Side-chain swaps in a minibinder against a Psychroflexus DUF2059 protein

The target was a DUF2059 domain-containing protein from Psychroflexus.

Target sequence: MKKLVLLVMLCVASFGFAQDVDSAHLKDAVKMMKMSNNTVETALEPLYMQIPEDKVDDFKKDLQPVLDDMYQKLAKKATEVYSHEEIKAMLEFYSTDLGKKMLEGQDEIFQASMQIGQEMSMEMMPIFQKYMQN

Starting binder sequence: SVDERFVERLEQIWKNYAIKVKNIYMNYAPQIYVYKKKGDKEKVRELKRQKREELEQALIDYVRALARALRRYKKEKAAQ

All structures and outcomes described here were computed predictions, and none was checked by experiment.

Mutant 1. With V to I at position 34 and Y to V at position 73, the binder was expected to bind less tightly than the starting design, which remained the baseline. V34, in the binder's first helix, had rested on target A89. Y73, in the second, had packed against target M125 and M132 and hydrogen bonded to Q129. The mutant could not be placed reliably on the target. Valine lacks tyrosine's reach and hydroxyl, a plausible cost, but neither swap was tested alone.

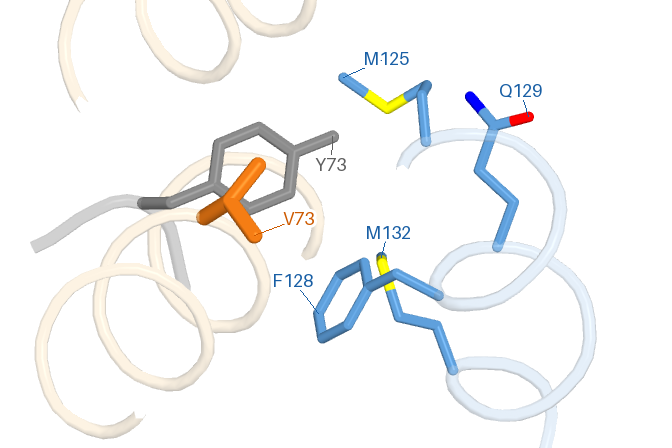
Y to V at position 73, with the old side chain gray, the new one orange, and target M125, F128, Q129 and M132 blue. Throughout, dashed lines are the polar contacts of just the one model drawn; a bond that most other predictions lack is treated as absent in the text.

Mutant 2. Once N to D at position 27 and Y to M at position 62 were made, the baseline remained the better predicted binder. N27 had only grazed target S36, Y82 and M90, as Y62 had target M120. No dependable binding arrangement emerged. A partly buried charge on D27 might have been unfavorable, but such faint contacts did not explain the result.

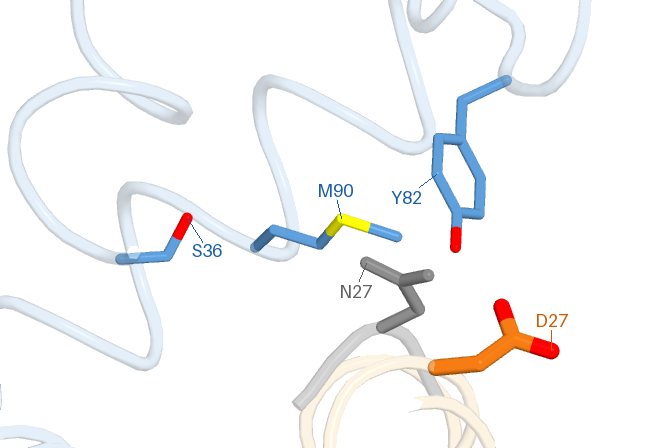
N to D at position 27, with target S36, Y82 and M90.

Mutant 3. Versus the baseline, M to I at position 26 was predicted to bind far better, and the swap was carried forward. Like methionine, isoleucine sat among target S36, Y94, M102, L103 and Q106, its backbone hydrogen bonded to Y94. Binder Y25 gained contact with target Q106, while binder Y33 lost target T96. Since position 26 kept its partners, the benefit may have come from a stiffer, branched side chain fitting this largely hydrophobic pocket with less flexibility to surrender.

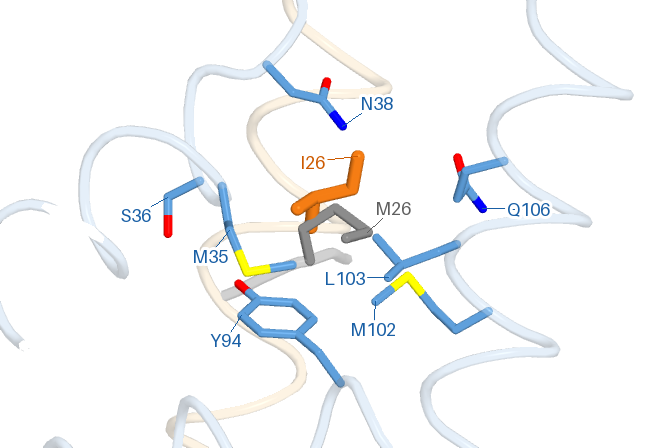
M to I at position 26, with target S36, Y94, M102, L103 and Q106.

Mutant 4. The takeaway for F to A at position 6 was that predicted binding held steady, and the baseline was retained. F6, early in the first helix, had lain against target M125 and F128, whereas alanine reached only M125. The aromatic contact with F128 therefore appeared dispensable.

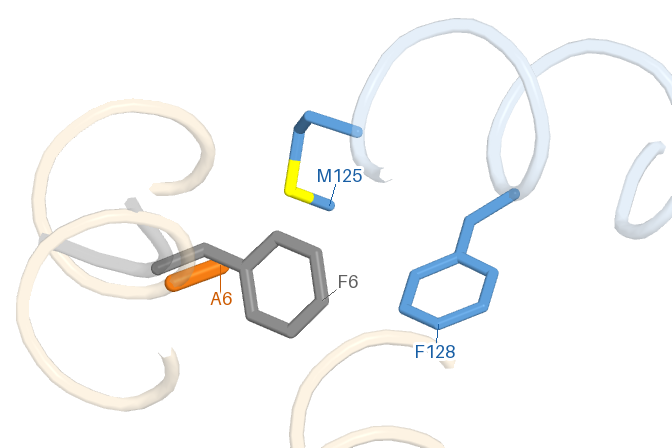
F to A at position 6, with target M125 and F128.

Mutant 5. Going by the model, D to F at position 3 and N to W at position 16 left the binder binding less tightly, and both were dropped. F3 traded a hydrogen bond to target Q129 for packing on M125 and Q129, while position 16 had no lasting contact before or after. Contacts of binder L10 and E11 shifted, binder F6 lost target M125, and binder K77 gained a hydrogen bond to the target M132 backbone. The lost polar bond or this rearrangement may have mattered, though the tryptophan could not be excluded.

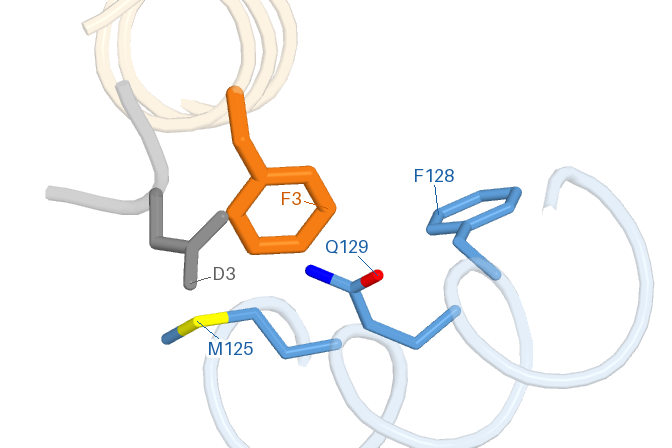
D to F at position 3, with target M125, F128 and Q129.

Mutant 6. After A to F at position 18, the binder was predicted to hold the target far more loosely than the baseline, so alanine stayed. Its methyl group, midway along the first helix, had pressed against target F110. The mutant yielded no trustworthy complex, suggesting that there was too little room here for a phenyl ring.

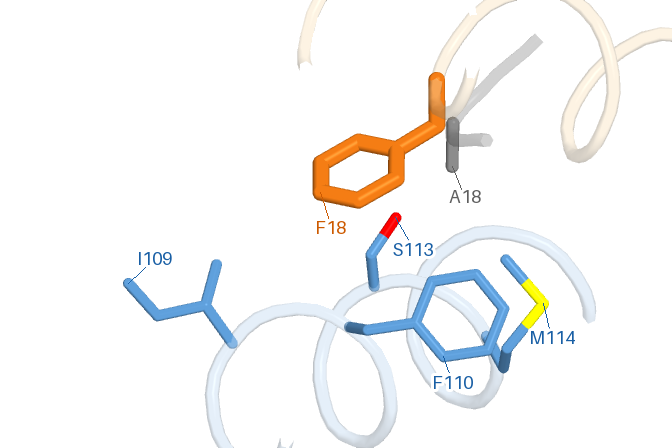
A to F at position 18, with target I109, F110, S113 and M114.

Mutant 7. With A to S at position 18 and K to R at position 38, the binder was expected to bind far less tightly, and neither swap was kept. S18 still touched target F110 and added a hydrogen bond to S113. R38 preserved the salt bridge to target E86, and binder K37 gained one to target E92. These additions did not explain the decline. Stripping water from a hydroxyl beside F110 may have cost more than its new bond repaid, but the serine was not tested alone.

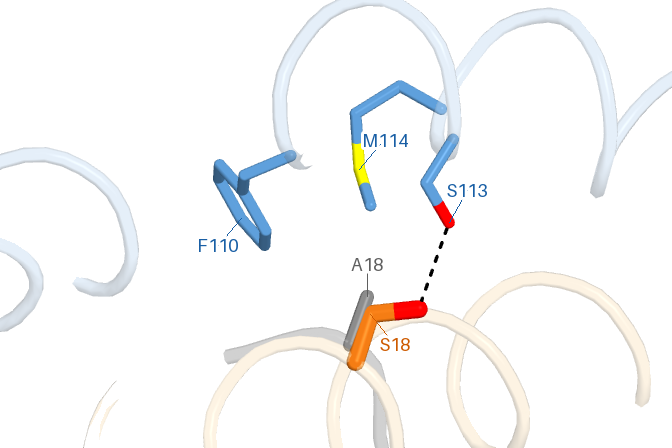
A to S at position 18, with target F110, S113 and M114.

Mutant 8. When I to T at position 26 and N to T at position 27 went ahead, the baseline stayed by far the better predicted binder. I26 had filled the pocket around target Y94, M102 and L103, while N27 had skimmed target S36. The mutant's placement was too uncertain to read contacts from. A smaller, polar residue could have suited the pocket poorly, although either swap might have been responsible.

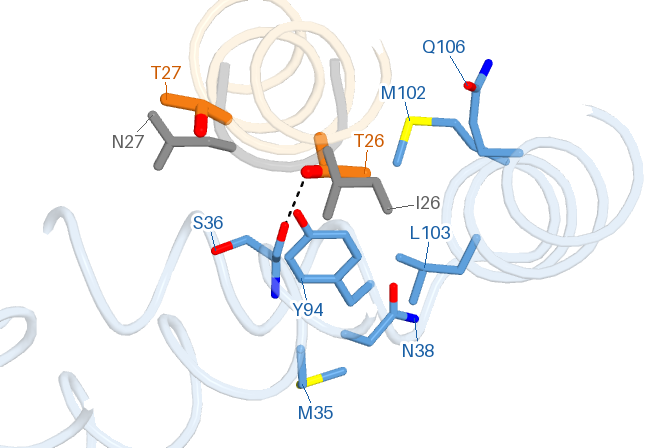
I to T at position 26 and N to T at position 27, with target S36, Y94, M102, L103 and Q106.

Mutant 9. Against the baseline, N to T at position 27 alone was predicted to bind far worse and was discarded. Again no reliable complex was obtained, so this swap was enough to produce a loss like that of mutant 8. Asparagine's slight contact with target S36 offered no explanation. Threonine's branching near the backbone may have disturbed the helix beside binder I26.

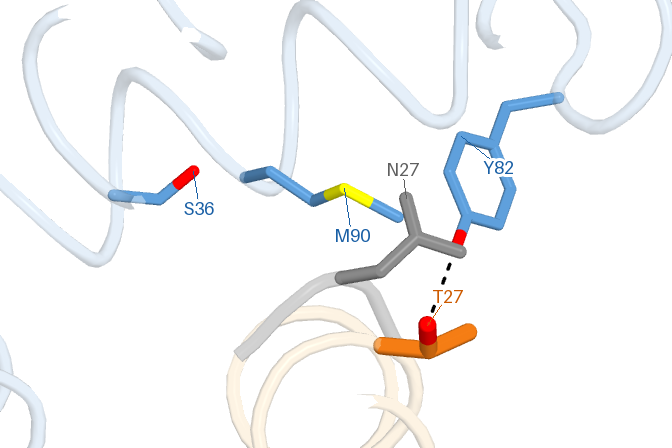
N to T at position 27, with target S36, Y82 and M90.

Mutant 10. For Y to V at position 35 and Y to F at position 62, the upshot was that computed binding deteriorated, leaving the baseline in place. Y35 had hydrogen bonded to target E86 and Y62 had brushed target M120, but neither replacement engaged the target consistently. Binder A29 lost target M102, while binder K22 gained a hydrogen bond to target N38. Valine may have been too short for this site, though its effect could not be separated from that of F62.

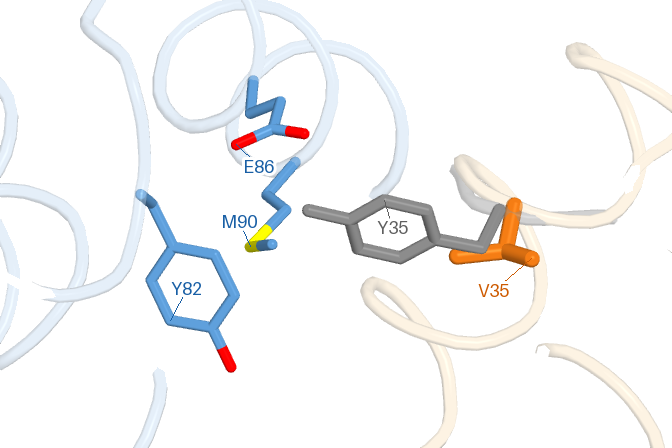
Y to V at position 35, with target Y82, E86 and M90.

Mutant 11. According to the prediction, V to L at position 7 and I to L at position 19 left the binder binding more tightly, and both entered the baseline. V7 had touched target M125, whereas L7 lay against S121 and M122. L19 kept target T42, A43 and F110 and added T39. Binder Y73 lost target M125. Leucine favors helices more than valine or isoleucine and branches farther from the backbone, so stability or fit may have improved at either position.

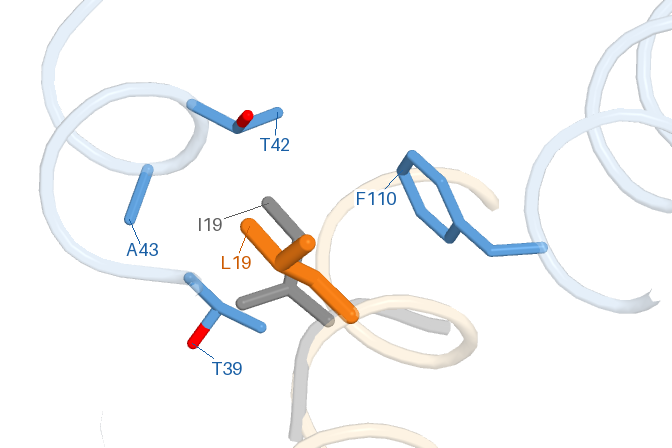
I to L at position 19, with target T39, T42, A43 and F110.

Mutant 12. After P to V at position 30, the modelled binder held on far more loosely than the baseline, and proline was retained. Both residues met target M90, F93 and Y94. However, binder Y33 and K37 gained polar contacts with target E92, while binder L19 lost target T42 and A43 and binder Q12 lost target P46. Proline may have bent the long first helix so that distant stretches could lie against the target together.

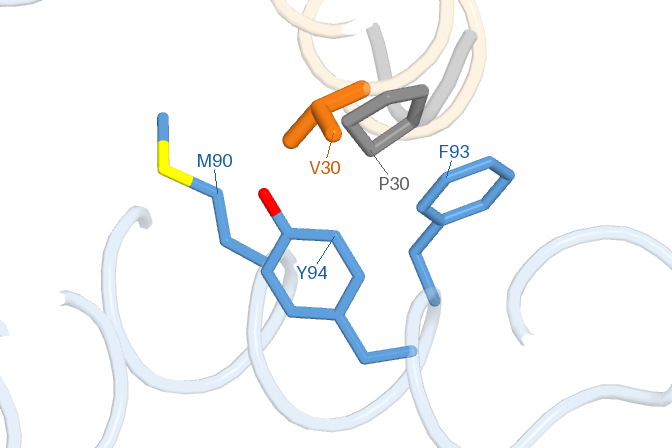
P to V at position 30, with target M90, F93 and Y94.

Mutant 13. With Y to V at position 25, the binder was expected to bind about as tightly, and the baseline was unchanged. Valine leaned on target Q106 as tyrosine had, suggesting that this contact needed neither the ring nor its hydroxyl.

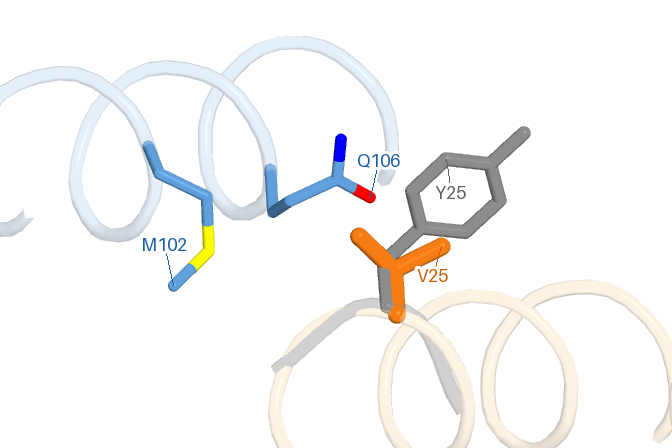
Y to V at position 25, with target M102 and Q106.

Mutant 14. Once F to Y at position 6 and K to Q at position 22 were introduced, the baseline remained much the better predicted binder. F6 had contacted target M125 and F128. K22 had stretched along target T39, Q106 and F110 and formed a salt bridge with D107. The mutant could not be positioned with confidence. Because position 6 had tolerated alanine, losing lysine's charge and length seemed the likelier cause, although the added tyrosine hydroxyl could also have interfered.

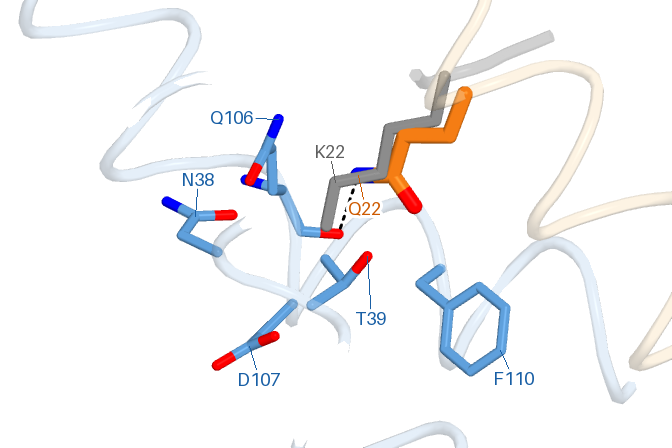
K to Q at position 22, with target T39, Q106, D107 and F110.

Mutant 15. Versus the baseline, I to T at position 26 alone was computed to bind worse and was not adopted. Threonine kept target M102, L103 and the backbone hydrogen bond to Y94, and added a hydrogen bond to the S36 backbone. It no longer packed against S36, Y94 or Q106. The new polar bond apparently did not compensate for a less completely filled pocket.

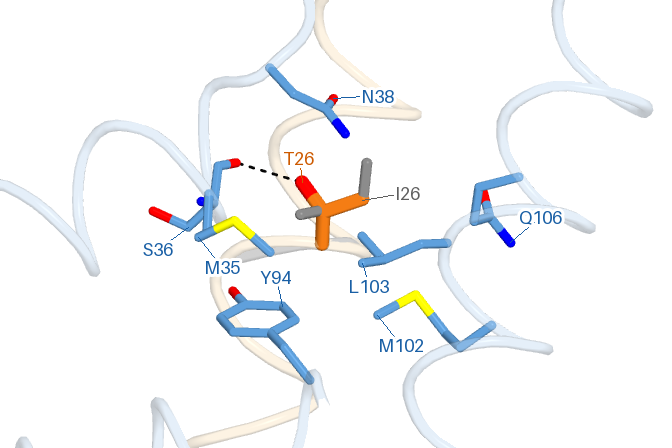
I to T at position 26, with target S36, Y94, M102, L103 and Q106.

Mutant 16. The takeaway for Y to F at position 35 and K to Y at position 43 was that predicted binding improved, and both were carried forward. F35 stayed against target Y82 and replaced the hydrogen bond to E86 with packing. In the second helix, K43 had made no persistent contact, but Y43 both packed against and hydrogen bonded to target Y82. Binder Y33 also gained target L98. Surrounding Y82 with aromatic rings plausibly helped, though the credit belonged to the pair.

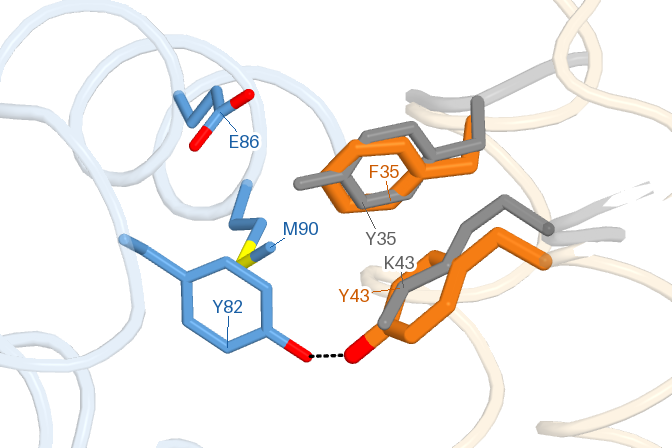
Y to F at position 35 and K to Y at position 43, with target Y82, E86 and M90.

Mutant 17. As modelled, A to G at position 18 and K to A at position 20 left the binder binding about as tightly, so the baseline stood. Glycine scarcely reached target F110, on which alanine had rested, and position 20 made no stable contact in either form. Alongside mutants 6 and 7, this suggested that avoiding bulk or polarity at position 18 mattered more than the methyl contact itself.

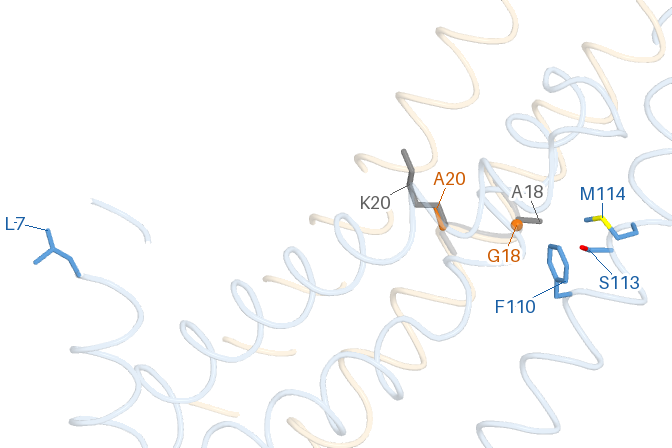
A to G at position 18 and K to A at position 20, with target F110, S113 and M114.

Mutant 18. After F to M at position 6 and Q to M at position 12, the binder was predicted to hold on about as tightly as the baseline, and neither swap was kept. M6 retained target M125 and F128, while M12 gave up a marginal contact with target P46. Binder L10 gained target M125, and binder Y73 exchanged its hydrogen bond and packing with target Q129 for packing on M125 and F128. These changes appeared to balance out.

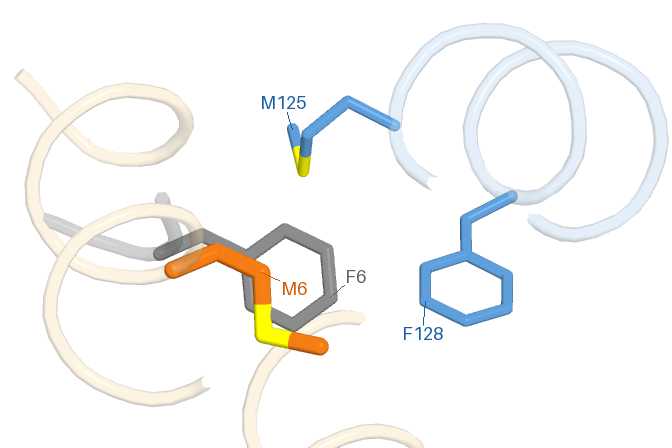
F to M at position 6, with target M125 and F128.

The best design overall was mutant 16, which carried M to I at position 26, V to L at position 7, I to L at position 19, Y to F at position 35 and K to Y at position 43. It was predicted to bind far better than the starting design, with a confidently modelled interface.

Final binder sequence: SVDERFLERLEQIWKNYALKVKNIYINYAPQIYVFKKKGDKEYVRELKRQKREELEQALIDYVRALARALRRYKKEKAAQ

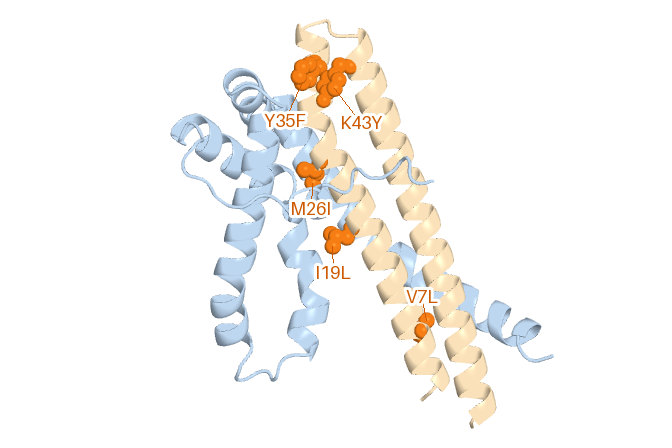
The final complex, with the target pale blue, the binder pale orange and side chains that differ from the start as orange spheres.

The predictions favored a long first helix laying hydrophobic side chains along the target's methionine-rich and aromatic surface. The clearest preferences were for isoleucine at binder position 26, in the pocket of target Y94, M102 and L103, and for keeping binder N27 and P30. Position 18 called for a very small residue opposite target F110. Paired swaps supported, less directly, leucines at positions 7 and 19, lysine at 22 facing target D107, aromatic rings at 35 and 43 around target Y82, and hydrogen bonding side chains at 3 and 73 facing target Q129. Binder W14, which contacted target S113, G117 and M120, was never varied, while positions 6 and 25 accepted smaller nonpolar residues.

The predictions disfavored bulk, and possibly polarity, at binder position 18, threonine at 26 or 27, and valine in place of proline at 30. Added hydrogen bonds and salt bridges did not reliably improve predicted binding, which seemed to depend more on close nonpolar fit and on preserving the shape of the first helix.